Student: The target is Immunity protein 51 from Actinomycetes. What is its binding site like?

Tutor: It spans strands, loops and helical positions, mixing acidic and nonpolar side chains. Every structure and outcome we discuss is computed, with no experimental measurement behind it.

Student: Here is the target: MTPLKLVETVPGSFSLLLDAGTTQVDEAVRQLGHEPHGYFWTGIARFLVSTEAASLEGRFSYDPEAGMFCAYGKDRAALEELGALLSAVTRDEDRVRTLVADAQAAGIDLDD

And the starting nanobody, numbered sequentially like the target: QVQLVESGGALVQPGGSLRLSCAASGRTDGIRHTRWYRQAPGKEREWVAYIFYRSGIILYEDSVKGRFTISRDDARNTVYLQMNSLKPEDTAVYYCAAETERNKVPEVYWGQGTQVTVSS

Predicted complex (target, then binder):
């Protein structure tokens, strides 16, 4: 799931991480008027879960910083699925452009 | 605006222990997390341990789990890396990096590094 990584923090607890500024789509995100910081990727993740992956709802929590996206919890399978979804977005400029446009149309603030 | 100084690196025998320190000075109130990295000669820099200040989440790279412990002393603005059961493979320059943020813009500050050598 590059560039995301899944780390077991203690037995049975996991963190899904993305270092800000490390994706192939960062420049496209900036061209769309956003900074690809951990808060932006949290907005993308929440939007994906609510619109395309409702089965993931409530199965993990978020703890972003400007320099890092973080989702965490005990449900490894849910975090792996989120990681695969985000990894695909990080490699696909057209996908990112569509997601940002759809989130804006829905009134969702991705820079929060 | 933040200066980091690592200390504690030394030559030790296999199986030995060291404690590294990462002392922060300057405008330290904005630090969100601190990381330890290491770089062996001819290799890429690799992460070792993270400590997140808000959540208290601590992460270890698999090869150091159970042997290394990261901790933080807020009063001294210092992060430690306790390294036990040292192996020759742990030989590297160890760096700390602190990340601050202002208006959702991250800034990363690096120390100069401290050499750890594990050898007979």
């Amino acid at each position: 799931m590059t560039p995301l990584k899944l780390v077991e923090t203690v037995p049975g607890s996991f963190s899904l991480l993305l270092d800000a500024g490390t994706t192939q789509v960062d420049e496209a995100v900036r061209q769309l008027g956003h900074e690809p910081h951990g808060y932006f990727w949290t907005g993308i993740a929440r939007f994906l879960v609510s619109t395309e992956a409702a089965s993931l709802e409530g199965r993990f929590s978020y703890d972003p910083e400007a320099g890092m996206f973080c989702a965490y919890g005990k449900d490894r399978a849910a975090l792996e699925e989120l990681g695969a979804l985000l990894s695909a977005v990080t490699r696909d400029e057209d996908r990112v452009r569509t997601l940002v446009a759809d989130a804006q149309a829905a009134g969702i603030d991705l820079d929060d | 605006q933040v200066q980091l100084v690592e200390s504690g690196g030394a030559l030790v025998q296999p199986g030995g222990s060291l404690r590294l320190s990462c002392a922060a000075s300057g405008r330290t109130d904005g630090i969100r997390h601190t990381r330890w990295y290491r770089q062996a000669p001819g290799k890429e820099r690799e992460w070792v341990a993270y400590i997140f200040y808000r959540s208290g989440i601590i992460l270890y790279e698999d090869s150091v789990k159970g042997r290394f412990t990261i901790s933080r002393d807020d009063a001294r603005n210092t992060v430690y890396l306790q390294m036990n059961s040292l192996k020759p493979e742990d030989t590297a320059v160890y760096y700390c990096a602190a990340e601050t943020e202002r208006n959702k813009v991250p800034e990363v500050y690096w120390g100069q590094g401290t050499q750890v050598t594990v050898s007979s």

Would P106Y outcompete it?

Tutor: Yes, by a wide predicted margin, so it becomes the baseline, the design we build on. In CDR3, proline rests against target A66 and G67. Tyrosine keeps both, reaches A20 and hydrogen-bonds to its backbone, while binder Y50 gains target L17. The larger, polar-tipped ring probably covers these loops better.

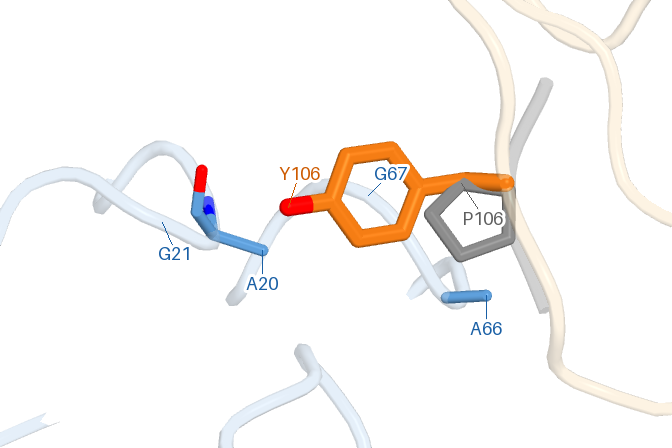
P106Y, with the old side chain gray, the new one orange, and target A20, G21, A66 and G67 blue. Here and below, any dashes link polar atoms that lie close in one sampled model; the text counts only contacts that most of the models share.

Student: Tighter or looser after Y106L?

Tutor: Much looser, predictions say, so Y106 stays. Leucine lacks the ring and hydroxyl that meet target A20, a plausible cause, although no reliable pose emerges.

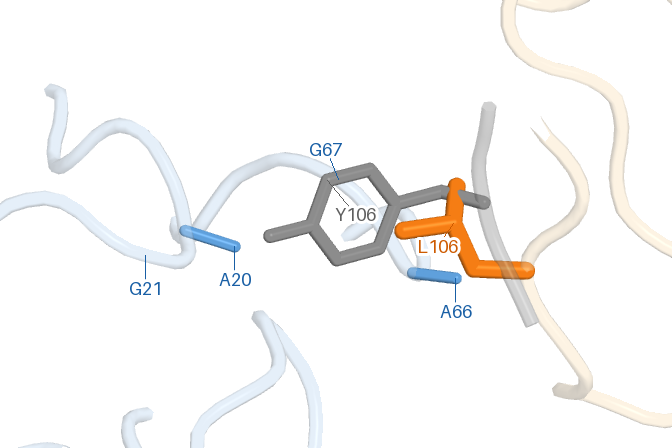
Y106L beside target A20, G21, A66 and G67.

Student: How does H33S/E101Y affect binding strength?

Tutor: Predicted strength falls sharply. In CDR1, serine preserves the hydrogen bond to target E65. In CDR3, tyrosine still touches target Y39 but trades hydrogen bonds with Y39 and the A66 backbone for one with the D111 backbone. The binder shifts, and its R35 loses a salt bridge to target D19. This pair alone cannot apportion blame.

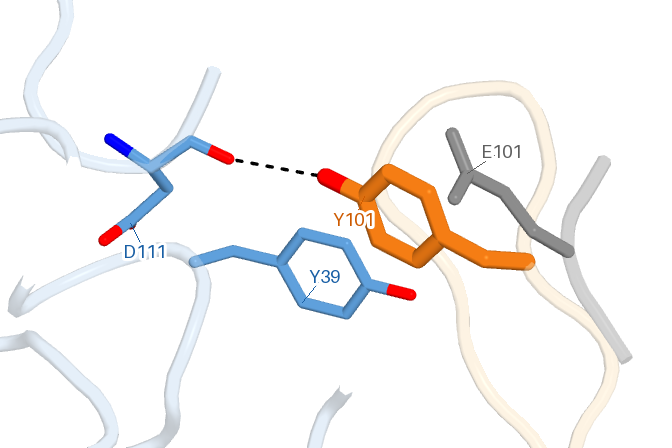
E101Y near target Y39 and D111, with the old binder laid onto the new pose.

Student: Would I regret ordering E101L?

Tutor: Probably; expected binding is far worse, with no dependable structure. Leucine cannot reproduce glutamate's hydrogen bonds to target Y39 and A66, which suggests packing alone is insufficient here.

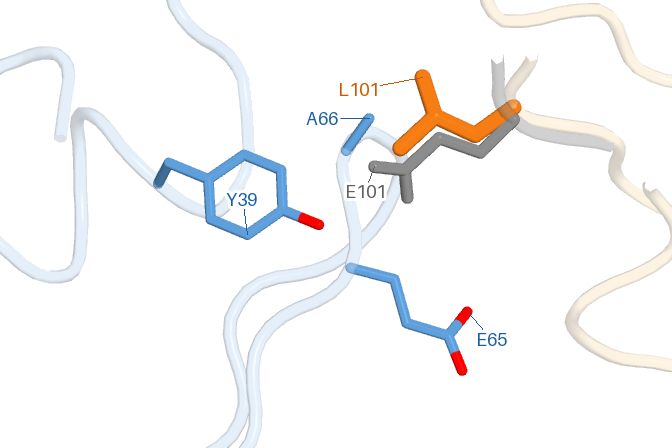
E101L laid onto the earlier pose, near target Y39, E65 and A66.

Student: Would H33Y/K104V outcompete the baseline?

Tutor: No, it is predicted to lose badly. Binder H33 hydrogen-bonds to target E65, while K104 in CDR3 lies against target Y39 and bonds to the D111 backbone. Tyrosine might crowd the first spot, or valine fall short of the second, but the variant's placement is uncertain.

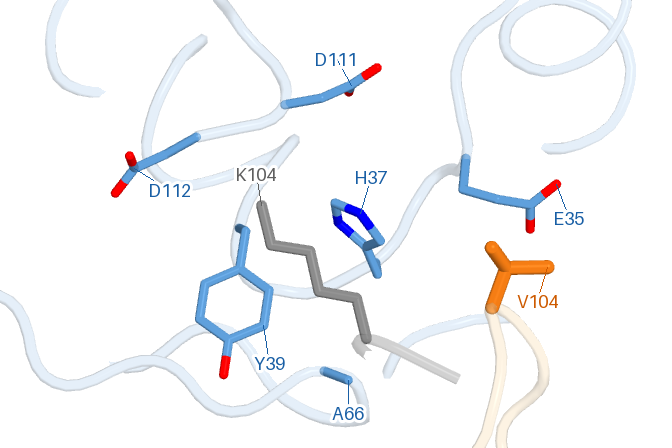
K104V laid onto the earlier pose, near target Y39, D111 and D112.

Student: Tighter or looser with G30S?

Tutor: Tighter in the prediction, and it joins the baseline. Neither residue at this CDR1 position consistently touches the target, so contacts don't explain the gain.

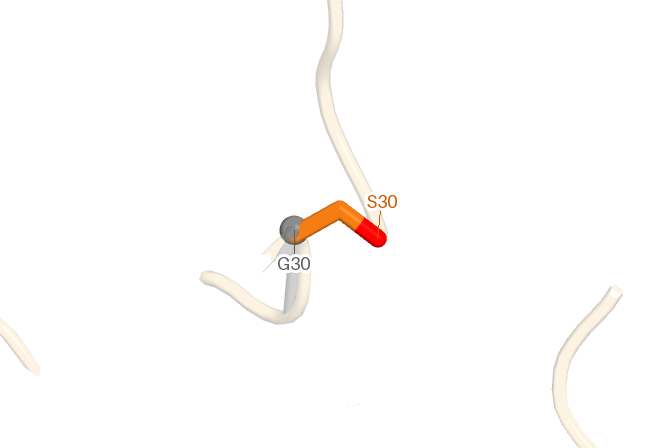
G30S, with no target residue close enough to draw.

Student: What is the impact of E101Y alone?

Tutor: Computed binding weakens greatly, leaving no trustworthy pose. With leucine and tyrosine both failing, the binder probably depends on glutamate's carboxylate accepting hydrogen bonds from target Y39 and the A66 backbone.

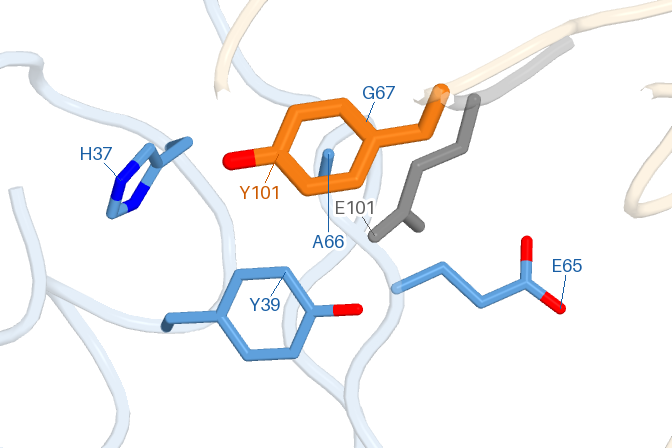
E101Y laid onto the earlier pose, near target H37, Y39 and A66.

Student: Is R32H/R35Y an order I'd regret?

Tutor: Probably; predicted binding gets much worse. In CDR1, R32 leans on target E65 and R35 pairs with target D19. Removing two positive charges beside acidic residues looks costly, but the new arrangement is unresolved and neither mutation is isolated.

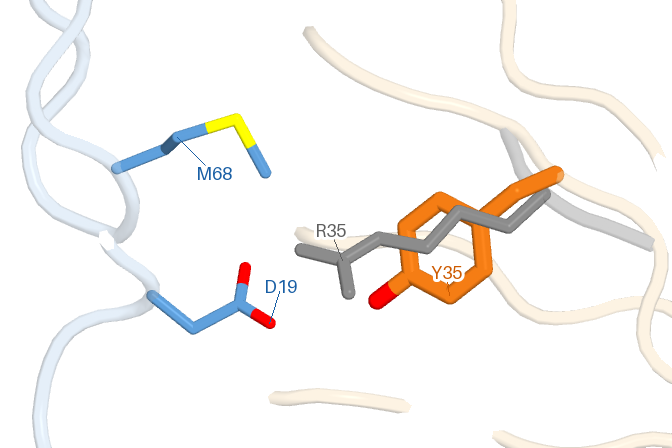
R35Y laid onto the earlier pose, near target D19 and M68.

Student: Could V105W beat the baseline?

Tutor: No, it is expected to lose. Valine and tryptophan at this CDR3 position both merely graze target A66, so the contacts leave the decline unexplained.

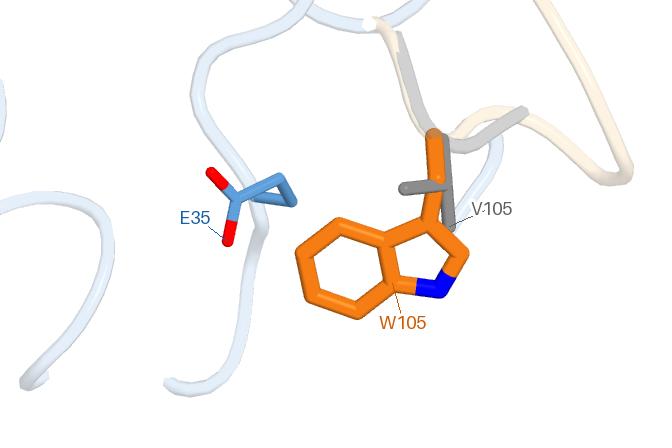
V105W near target E35.

Student: Does F52G tighten or loosen binding?

Tutor: It loosens modelled binding greatly. This CDR2 ring sits against target E65 and M68. Glycine presumably leaves a hollow and makes the loop more flexible, though there is no convincing pose to check.

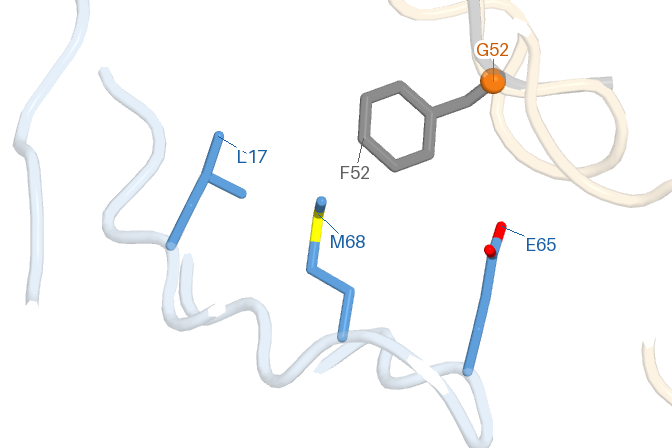
F52G laid onto the earlier pose, near target L17, E65 and M68.

Student: What does Y50Q do to binding strength?

Tutor: Predicted strength drops steeply. In CDR2, Y50 hydrogen-bonds to target K5 and nestles against K5, L17 and M68. The variant cannot be placed reliably, but glutamine, though able to hydrogen-bond, probably cannot replace that broad ring.

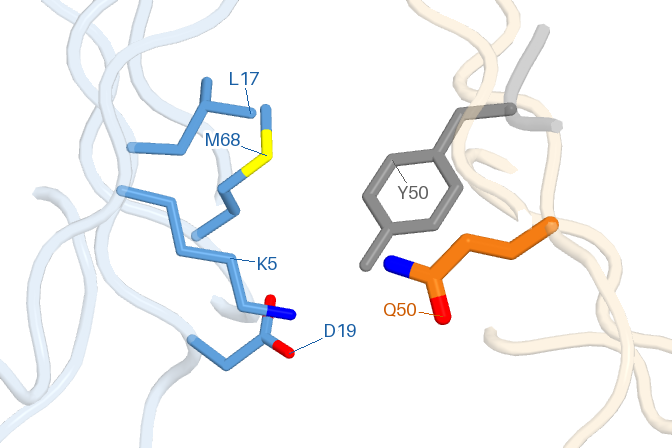
Y50Q among target K5, L17, D19 and M68.

Student: Would I regret E99I?

Tutor: No, predicted binding improves, and we keep it. Glutamate in CDR3 rests on target G67, whereas isoleucine only brushes it, so added contact isn't the explanation. Shedding a negative charge near an acidic surface may help.

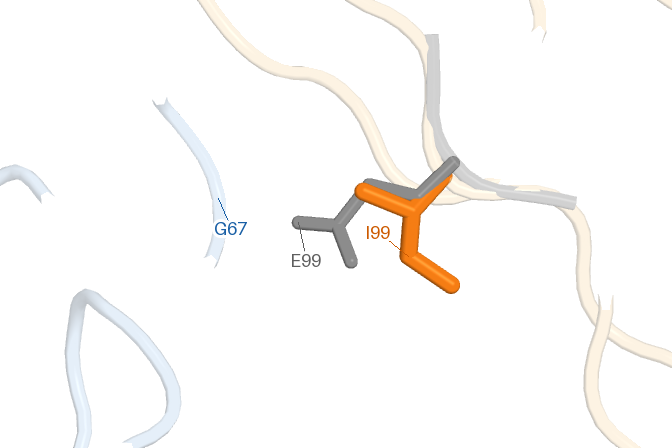
E99I beside target G67.

Student: Would F52L/I58T outcompete the baseline?

Tutor: Yes, predictions say so, and both CDR2 mutations carry forward. Leucine keeps target M68 but releases E65; threonine, like isoleucine, only skims target T9. Binder H33 gains target M68, while binder R35 adds packing and Y50 a hydrogen bond, both with target D19. Meanwhile binder R32 leaves target E65, and binder Y106 loses its bond to target A20. The fit around D19 and M68 may be better, but neither mutation earns sole credit.

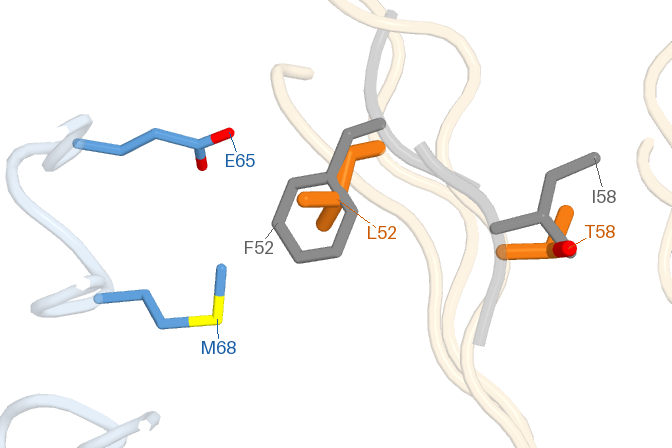
F52L/I58T with target E65 and M68.

Student: Tighter or looser after K104G?

Tutor: Far looser, as modelled. Lysine now lies along target Y39 and D112 and forms a salt bridge with D112. Glycine scarcely reaches target H37 and A66, and binder Y50 loses its packing against target K5. Length and charge probably both matter, consistent with the poor showing of the pair containing K104V.

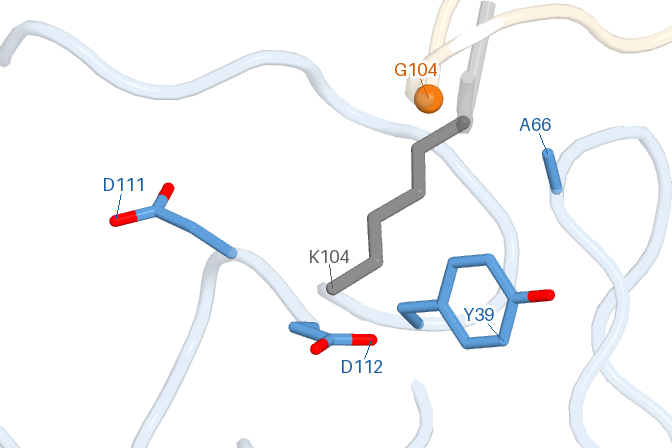
K104G near target Y39, A66, D111 and D112.

Student: How does R54K change binding strength?

Tutor: It is about unchanged in the prediction, so R54 stays. This CDR2 arginine forms a salt bridge with target D63, which lysine hardly touches, while binder R32 regains target E65. That bridge appears dispensable.

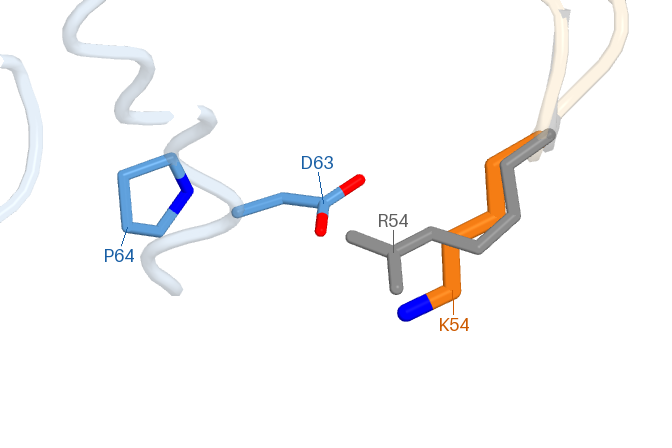
R54K near target D63 and P64.

Student: Would ordering R54G/L59F be a cause for regret?

Tutor: Not really; expected binding is similar, and the baseline stands. Glycine gives up the bridge to target D63. Phenylalanine, also in CDR2, keeps target V7, T9 and L17 and adds S15. Binder R32 regains target E65, but binder L52 and I57 lose target M68 and T9, respectively. Gains and losses may cancel.

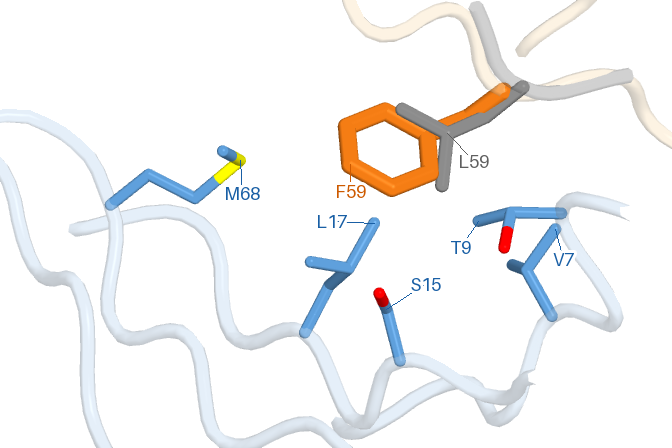
L59F against target V7, T9, S15 and L17.

Student: Would R35K/L52H win against the baseline?

Tutor: No, it is predicted to lose heavily. Lysine retains the salt bridge to target D19 but not arginine's packing. Histidine keeps target M68 and hydrogen-bonds to E65, while binder H33 loses its bond to E65 and contact with M68. Binder W47 also leaves target V7. New contacts from binder R32 and R54 to target E65 apparently don't compensate, and either mutation could be responsible.

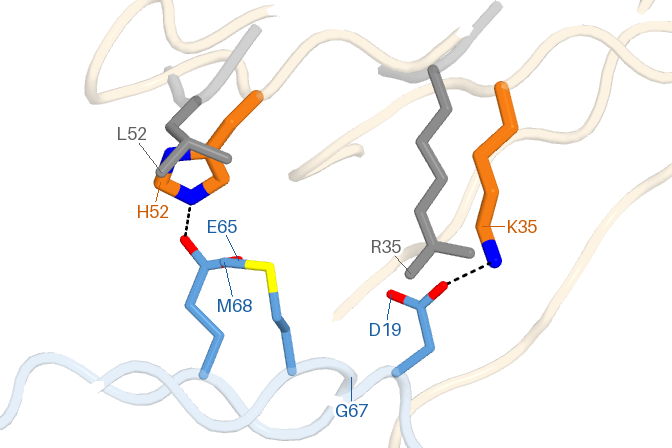
R35K/L52H near target D19, E65, G67 and M68.

Student: Which design comes out best overall?

Tutor: The one carrying G30S/F52L/I58T/E99I/P106Y, predicted to bind far better than the start, with a confidently modelled interface: QVQLVESGGALVQPGGSLRLSCAASGRTDSIRHTRWYRQAPGKEREWVAYILYRSGITLYEDSVKGRFTISRDDARNTVYLQMNSLKPEDTAVYYCAAITERNKVYEVYWGQGTQVTVSS

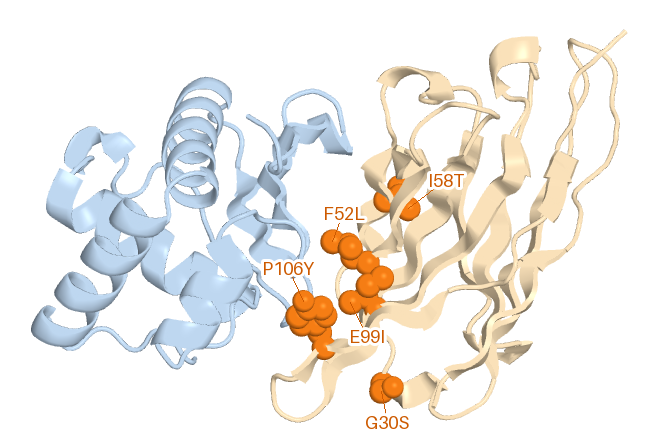
The final complex, with the target pale blue, the binder pale orange and side chains differing from the start as orange spheres.

Student: So what does this target want from a binder?

Tutor: In CDR3, the predictions favor tyrosine at 106, covering target A20, A66 and G67 and, in the final design, bonding to the G21 backbone. They favor glutamate at 101 for hydrogen bonds to target Y39 and A66, lysine at 104 to reach target Y39 and D112, and uncharged isoleucine at 99.

Around target D19, E65 and M68, they favor binder Y50 and a hydrophobic side chain at 52, along with H33 and R35, though those two change only in paired mutations. Serine at 30 helps for unclear reasons, while 54 looks tolerant and 59 appears to accept leucine or phenylalanine.

They argue against glycine at 52 or 104, leucine or tyrosine at 101, glutamine at 50, leucine at 106 and tryptophan at 105. Extra bulk seems useful only where it finds a matching surface and preserves the polar contacts around it.